The surface that this minibinder covered combined a hydrophobic patch, formed where a helix met a strand and nearby loops, with a rim rich in acidic side chains. It belonged to a bacterial sensory transduction regulator from Corynebacterium durum, and the sequence shown may be one domain of that protein.

Target sequence: MKGDTMALPAVTTQRIEAVLKDEELEYGVDDDNEVFASFVNANFFYRIVEDIELLFIYGYWRAETADSDLVARLREFIKDKNSDIYLPKLTMVFLDDGLLRVGYEYSAPVGGGLTDEQLHNTIIAVFGTTFSVLEELEQAFPELVTWDVEEGED

Starting binder, 77 residues: PSFKEIYKALLKRLDGNEKAARSAAKNIKRALKNPKVNLYAYLGGFFVIISPKQAKELRELSDDPDAQVDYIVSLIR

Predicted starting complex, target first:
Amino acid sequence: MKGDTMALPAVTTQRIEAVLKDEELEYGVDDDNEVFASFVNANFFYRIVEDIELLFIYGYWRAETADSDLVARLREFIKDKNSDIYLPKLTMVFLDDGLLRVGYEYSAPVGGGLTDEQLHNTIIAVFGTTFSVLEELEQAFPELVTWDVEEGED
Amino acid sequence: PSFKEIYKALLKRLDGNEKAARSAAKNIKRALKNPKVNLYAYLGGFFVIISPKQAKELRELSDDPDAQVDYIVSLIR
Repeated sequence: MKGDTMALPAVTTQRIEAVLKDEELEYGVDDDNEVFASFVNANFFYRIVEDIELLFIYGYWRAETADSDLVARLREFIKDKNSDIYLPKLTMVFLDDGLLRVGYEYSAPVGGGLTDEQLHNTIIAVFGTTFSVLEELEQAFPELVTWDVEEGED
Repeated sequence: PSFKEIYKALLKRLDGNEKAARSAAKNIKRALKNPKVNLYAYLGGFFVIISPKQAKELRELSDDPDAQVDYIVSLIR
């Protein structure tokens, strides 16, 4: 029983903060003791679901739209990417106003604990795979990128 | 530095890969405009995380786009 004699440390909010701090990233901890980090075009939330021992990492691309043609195109993008990639799982998230945002999700069972290296690598892989999708999104939907100056027109 | 100046420095460093240079230039430009937020960039198949501290360092190199690109490359994981 290798796991019983070599128990790995549990994943905790504090250990997630340590990874983000090592990367010198700005982050916060909310009233529910969940870590979050924001980038210029995306955010990430880190939830430990204790009853099923799951590390759930999720977030949303910054763009919002209610335009029916763009919603239809984003739906097809999400369907195609979910059929084509291992990570992340992409979602459609409709806000109270009917605005659509694209979400991304990761789920990792952590019931046996993780080493510091495993936790660090997990968090970094979430960034890398998410940002790869966001690069494709912003290339395919430049009209939704309203927070930049236009590239090449400077 | 302008987008075009950063793009040209990146294009040289990325061996003429226009798509990668354009994407990286966009992300570097974001870092220069948003030094208080977390950012990332892709550099020909690698990504880097750009912290607010690193965005400040990058901004201090604004007179030398080649130095800015060298700094960003040094952050590759």

All structures and binding effects described here were predicted by computation; none were measured.

In the starting model, the binder's first strand carried N38, Y40 and Y42 across this surface, and its second set F47 and I49 against a patch comprising target L25, F127 and F131. The binder's second helix faced target E135, E138 and D148. Each design was made by mutating the current lead, initially this starting binder.

## Design 1: K4M/N38Q/P52V/R77D

Assessed for binding, the K4M/N38Q/P52V/R77D variant was predicted to hold the target less strongly than the current lead. Binder N38 had hydrogen-bonded to the backbone of target E26 and S38, P52 had rested on target E26, and R77 had formed a salt bridge with target E23. The longer glutamine may have misplaced the amide, and aspartate may have repelled E23. No reliable pose emerged, and no single mutation could be blamed.

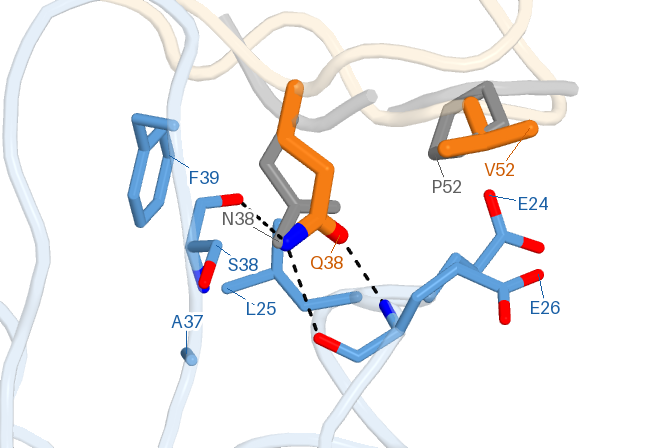
N38Q and P52V near target E26 and S38, with old side chains in gray, new ones in orange and target residues in blue. Only one of the repeated predictions is pictured each time, with dashes for its possible hydrogen bonds; some don't hold up in repeat predictions, and the text doesn't count them.

## Design 2: N38Y

When N38Y was introduced into the binder, predicted binding weakened greatly. Asparagine had fitted against target L25, E26 and F39 while bonding to the target backbone. Tyrosine could not be placed with confidence, but its ring was probably too bulky and unable to reproduce the amide's hydrogen bonds.

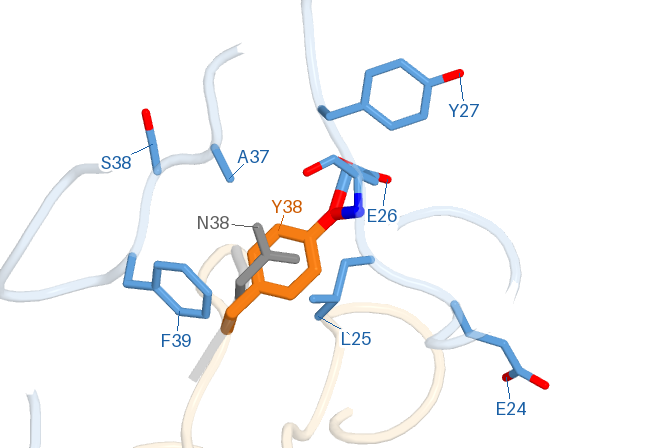
N38Y beside target L25, E26, S38 and F39.

## Design 3: P35D/Y42R/F47L/V69A

Given P35D/Y42R/F47L/V69A, the model expected diminished binding. Binder Y42 had hydrogen-bonded to the backbone of target G128 and S132, and F47 had covered target F127, G128 and F131. Binder P35 and V69 had made no lasting contact. Removing two rings from the target helix was a plausible cause, although the new arrangement was uncertain.

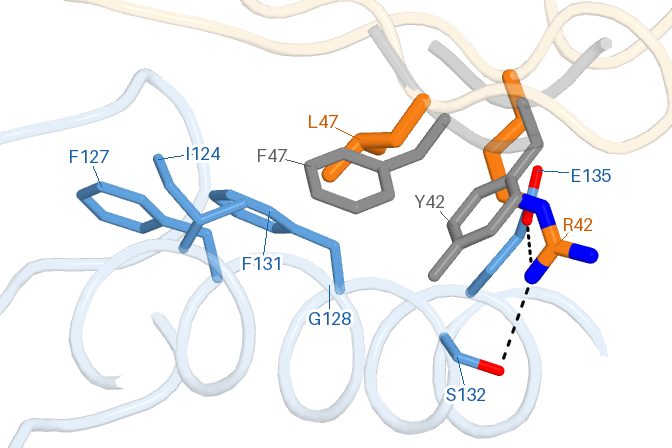
F47L and Y42R near target F127, G128, F131 and S132.

## Design 4: F47H/I49V/P52Y/K53Y

The F47H/I49V/P52Y/K53Y variant was computed to bind less strongly than the current lead. Binder F47 and I49 had shared the hydrophobic patch, while K53 had paired with target E24. A more polar ring, a shorter side chain and a lost charge could each have contributed, but there was no dependable structure to inspect.

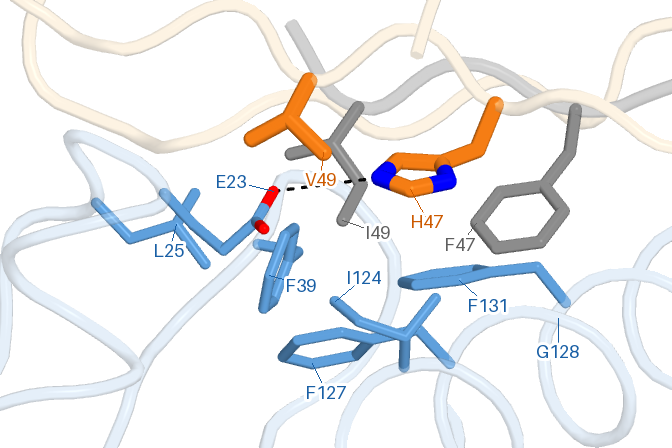
I49V and F47H near target L25, F39, F127 and F131.

## Design 5: K29M

With K29M in the binder, predicted binding stayed about the same. The lysine, in the second helix, had only grazed target D154, and methionine found no steady partner. Little seemed to be lost or gained, and the mutation was not kept.

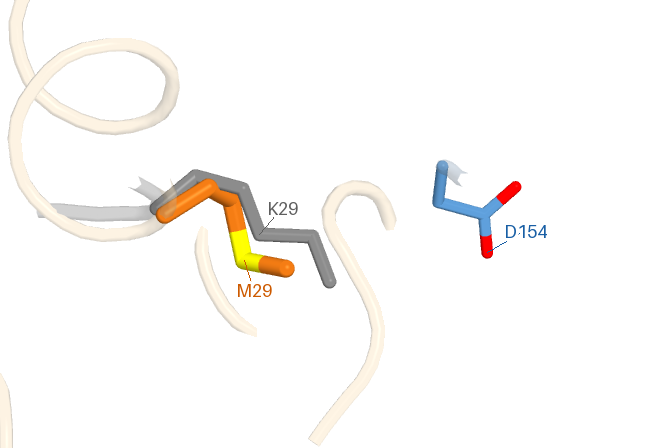
K29M beside target D154.

## Design 6: N27F

For N27F, the expected binding was diminished. Binder N27, also in the second helix, had hydrogen-bonded to target E135. The variant's pose was unresolved, but phenylalanine cannot donate that bond and was probably a poor neighbour for a carboxylate.

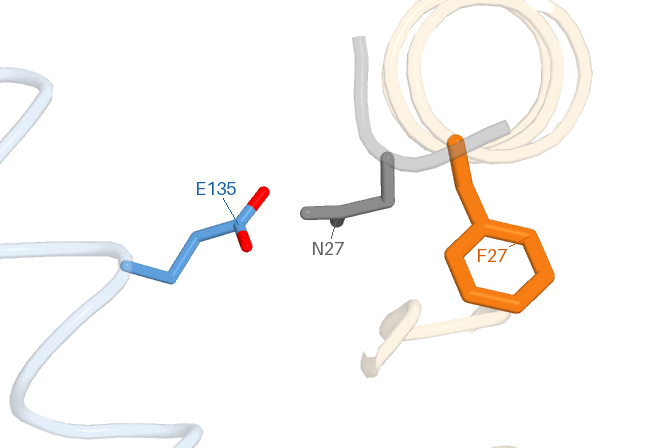
N27F beside target E135.

## Design 7: S23Y/K26N/L39Y/Y40N

The S23Y/K26N/L39Y/Y40N variant bound far less strongly than the current lead in the prediction. Binder S23, K26 and Y40 had all made polar contacts with target E135. Y40 had also lain against target F131, and L39 against target V40. Disturbing so much of this network may explain why no clear pose formed, though the individual effects could not be separated.

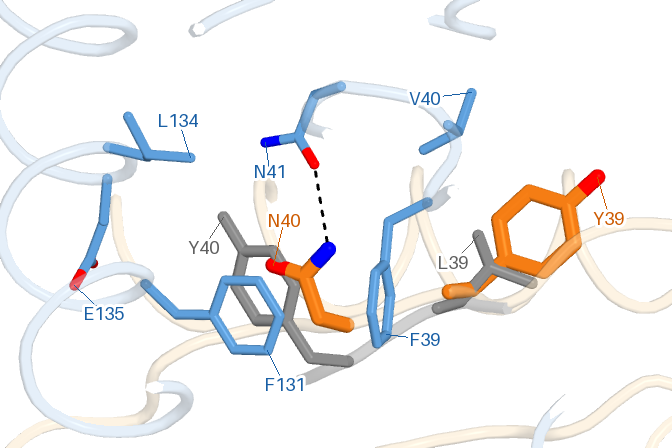
Y40N and L39Y near target V40, N41, F131 and E135.

## Design 8: N38F

Introducing N38F weakened predicted binding sharply. Like tyrosine, phenylalanine removed the amide that had reached the backbone of target E26 and S38, and it left the complex poorly defined. The two single mutations together suggested that this strand position needed a small polar side chain.

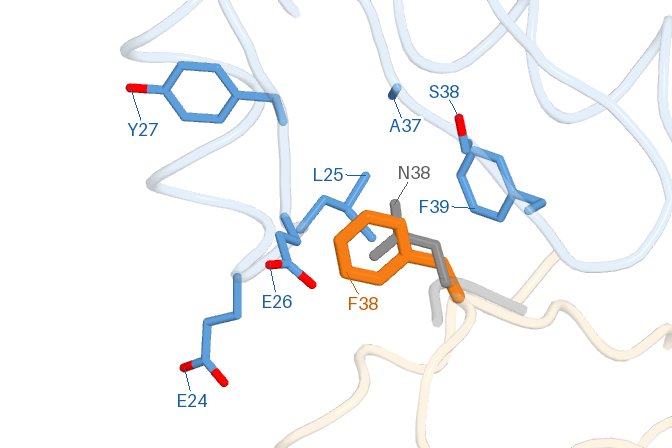
N38F beside target L25, E26, S38 and F39.

## Design 9: K19E/F47P/P52S

Given K19E/F47P/P52S, weaker binding was expected. Binder K19 had scarcely reached target Q139, whereas F47 had lain on the target helix and P52 on target E26. Proline lacks a backbone NH and suits strands poorly, so it may have distorted the binder's second strand. No trustworthy pose was available to check this.

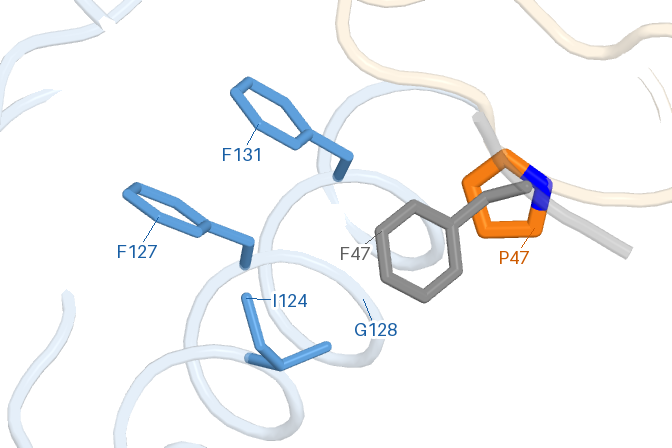
F47P near target I124, F127, G128 and F131.

## Design 10: R22Y/K26M/Y42W

The R22Y/K26M/Y42W variant was predicted to bind less strongly than the current lead. Binder R22 had lacked a steady partner, but K26 had formed salt bridges with target E135 and E138, and Y42 had bonded to the target helix backbone. Methionine removed the charge and tryptophan the hydroxyl. Either loss could have mattered, and the new contacts remained unknown.

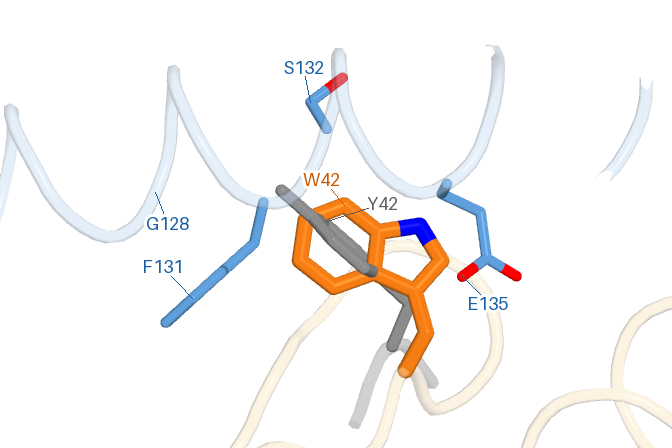
Y42W near target G128, F131, S132 and E135.

## Design 11: N27K

When N27K was introduced, predicted binding improved greatly. The hydrogen bond to target E135 became a salt bridge. Binder R30, K33 and V37 also gained contacts with target V40, E153 and S38, respectively, while binder S23 lost its bond to E135 and K26 lost both its salt bridges.

Position 27 thus appeared well placed to present a positive charge to E135, consistent with lysine doing better than asparagine and phenylalanine doing worse. This design became the current lead.

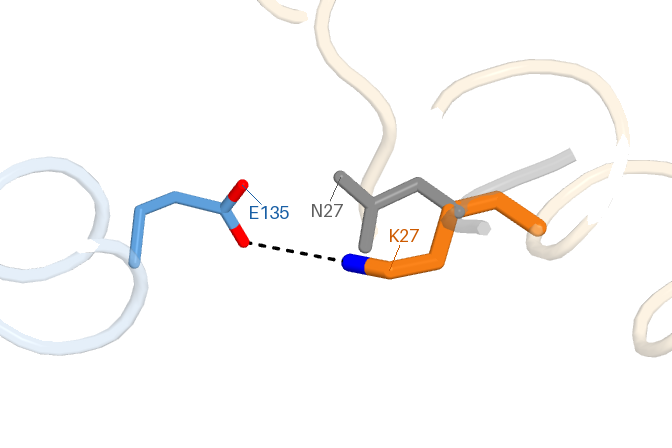
N27K beside target E135.

## Design 12: I49L

Given I49L, the model expected much diminished binding. Binder I49 had nestled among target L25, F39, F127 and F131. Leucine has the same size but branches farther from the backbone, which may have fitted poorly among the neighbouring side chains of this lead. Without a reliable pose, the contacts could not explain so large a drop.

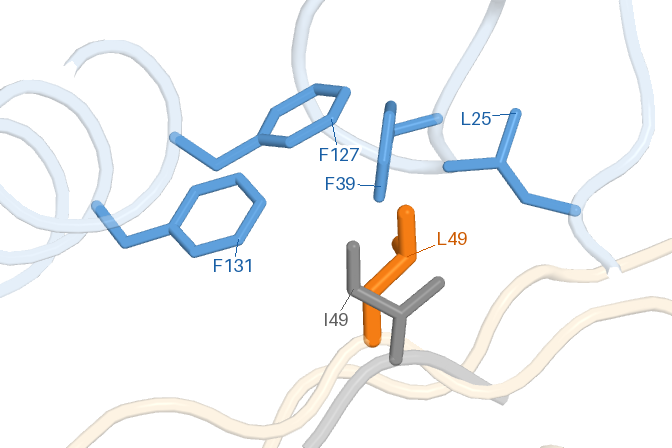
I49L, laid onto the earlier design's pose, near target L25, F39, F127 and F131.

## Design 13: K33H/N38R/Y40Q/F47V

The K33H/N38R/Y40Q/F47V variant was modelled as binding far less strongly than the current lead. It replaced binder N38, which had bonded to the target backbone, and Y40 and F47, which had both met target F131. Binder K33 had touched target E153. The variant could not be positioned securely, perhaps because three central strand residues changed at once.

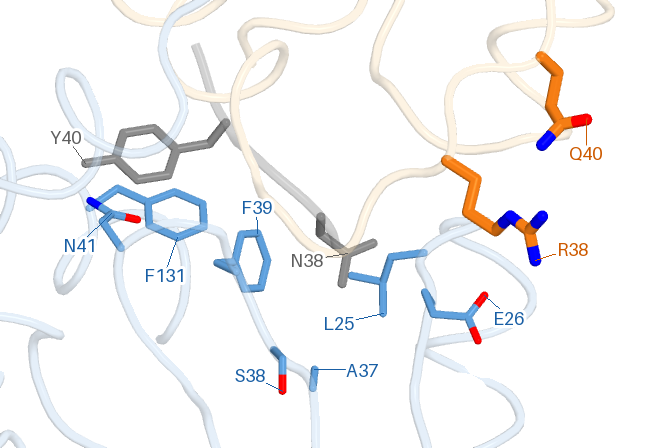
N38R and Y40Q, laid onto the earlier design's pose, near target E26, S38, N41 and F131.

## Design 14: F47L

With F47L alone, predicted binding weakened greatly. Phenylalanine had spanned target F127, G128 and F131, whereas leucine reached only F131. Binder K33, I49 and S51 also lost contacts with target E153, F131 and L25, respectively. In this setting, the smaller side chain apparently covered too little of the patch and loosened the surrounding fit.

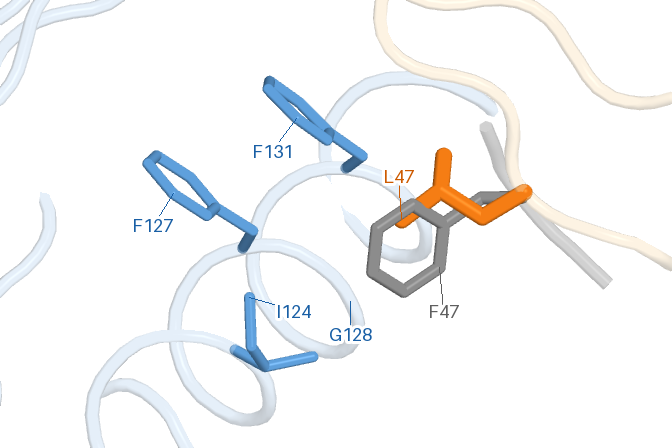
F47L near target I124, F127, G128 and F131.

## Design 15: K27F/I49A/P52K/Q54R

For K27F/I49A/P52K/Q54R, the model expected far weaker binding. The binder lost the charge that had paired with target E135 and most of the side chain that had filled the patch at position 49. P52 and Q54 had contacted target E26 and E24, respectively. The first two changes were plausible causes, but neither was isolated and the pose was uncertain.

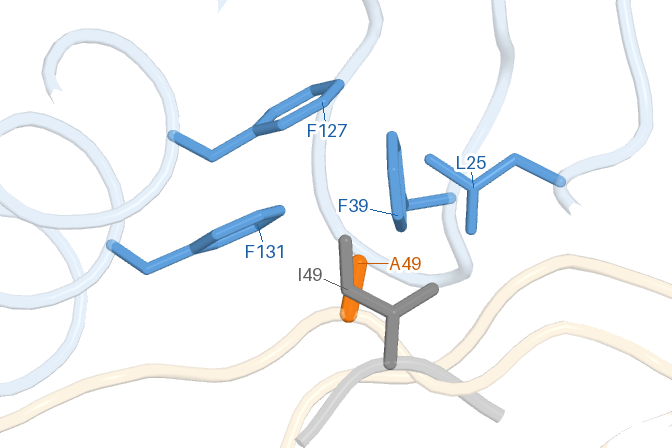
I49A near target L25, F39, F127 and F131.

## Design 16: K26R/N34Y/L39A

The K26R/N34Y/L39A variant was predicted to bind more strongly than the current lead. Neither K26 nor the loop residue N34 had held a steady contact in that binder. Now R26 lay against target D148 and formed a salt bridge with E151, while Y34 settled against target V40, R62 and W147. Binder A39, like the leucine before it, only brushed the target.

Binder F3 and R22 also engaged target E151, although a few contacts disappeared, including that of binder I49 with target F131. Wider coverage of the target's loops probably accounted for the gain. All three mutations were carried forward.

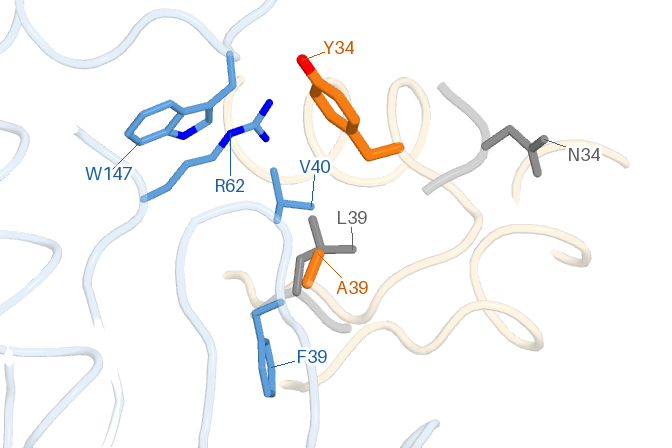
N34Y and L39A, with the old binder laid onto the new pose, near target F39, V40, R62 and W147.

## Design 17: K29M

When K29M was introduced into this newer lead, predicted binding stayed about the same. Lysine had touched target V149 and formed a salt bridge with D154. Methionine kept only the V149 contact, while binder Y42 regained a bond to the backbone of target S132. The salt bridge therefore seemed dispensable, and the current lead was unchanged.

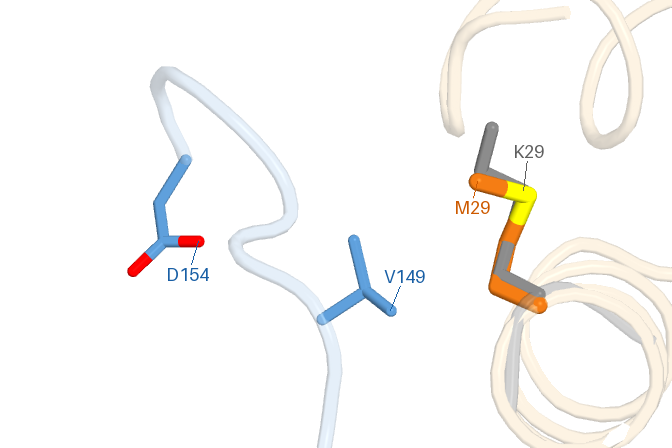
K29M near target V149 and D154.

## Design 18: Y34N/N38Y/F47R/Q54N

Given Y34N/N38Y/F47R/Q54N, the expected binding was greatly diminished. The mutations removed the binder ring that had met target W147, put a charge at a position facing the hydrophobic patch, and shortened the side chain that had bonded to target E24. No convincing pose emerged. N38Y had already been damaging alone, so the cost of the others was unclear.

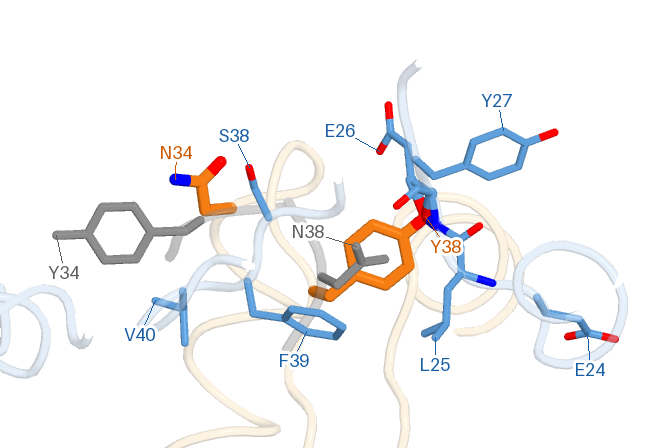
N38Y and Y34N near target E26, S38, F39 and V40.

## Design 19: K29M/L43I/F47L/I49L

The K29M/L43I/F47L/I49L variant was computed to bind more strongly than the current lead, and replaced it. Binder M29 still touched target V149, and position 43 still had no steady contact. L47 kept target F127 but gave up packing against G128 and F131, while L49 retained target L25, F39 and F127. Binder K33 and Y42 gained hydrogen bonds to the backbone of target D148 and G128, respectively, and Y40 lost its bond to target N41.

These contacts did not readily explain the gain, since F47L and I49L had each been very unfavorable alone. The neighbouring leucines may have fitted better as a pair, or depended on L43I or the other changes made since those tests.

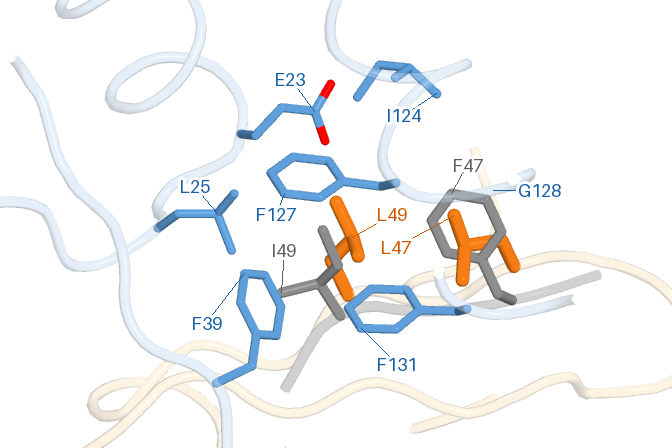
I49L and F47L near target L25, F39, F127 and F131.

## What the predictions favored

Design 19 was the best overall, with predicted binding far stronger than at the start and a confidently modelled interface. It carried K26R/N27K/K29M/N34Y/L39A/L43I/F47L/I49L.

Final binder: PSFKEIYKALLKRLDGNEKAARSAARKIMRALKYPKVNAYAYIGGFLVLISPKQAKELRELSDDPDAQVDYIVSLIR

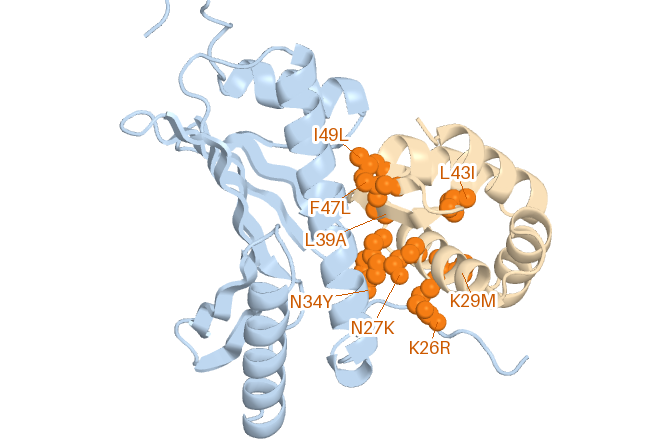
The whole final complex, with the target in pale blue, the binder in pale orange and side chains that differ from the start as orange spheres.

Against the acidic rim, the predictions favored well-placed positive charges, most clearly binder K27 opposite target E135. Binder R22, R26 and R30 supplied further salt bridges, whereas position 29 needed no charge. On the binder's first strand, the favored residues were a compact asparagine at 38 to bond with the target backbone, and tyrosines at 40 and 42 to combine packing on target F131 with hydrogen bonding. Binder Y34 extended the interface to target R62 and W147, although these three tyrosines were only ever changed alongside other residues.

The patch around target F127 favored sizeable hydrophobic side chains at binder positions 47 and 49, either phenylalanine with isoleucine or, in the final background, two leucines. The predictions argued against aromatic rings at 38, phenylalanine at 27, and changing just one of the 47 and 49 pair to leucine. Designs with polar residues, proline or small side chains in that pair also fared poorly, so these two positions were best chosen together and judged within the surrounding sequence.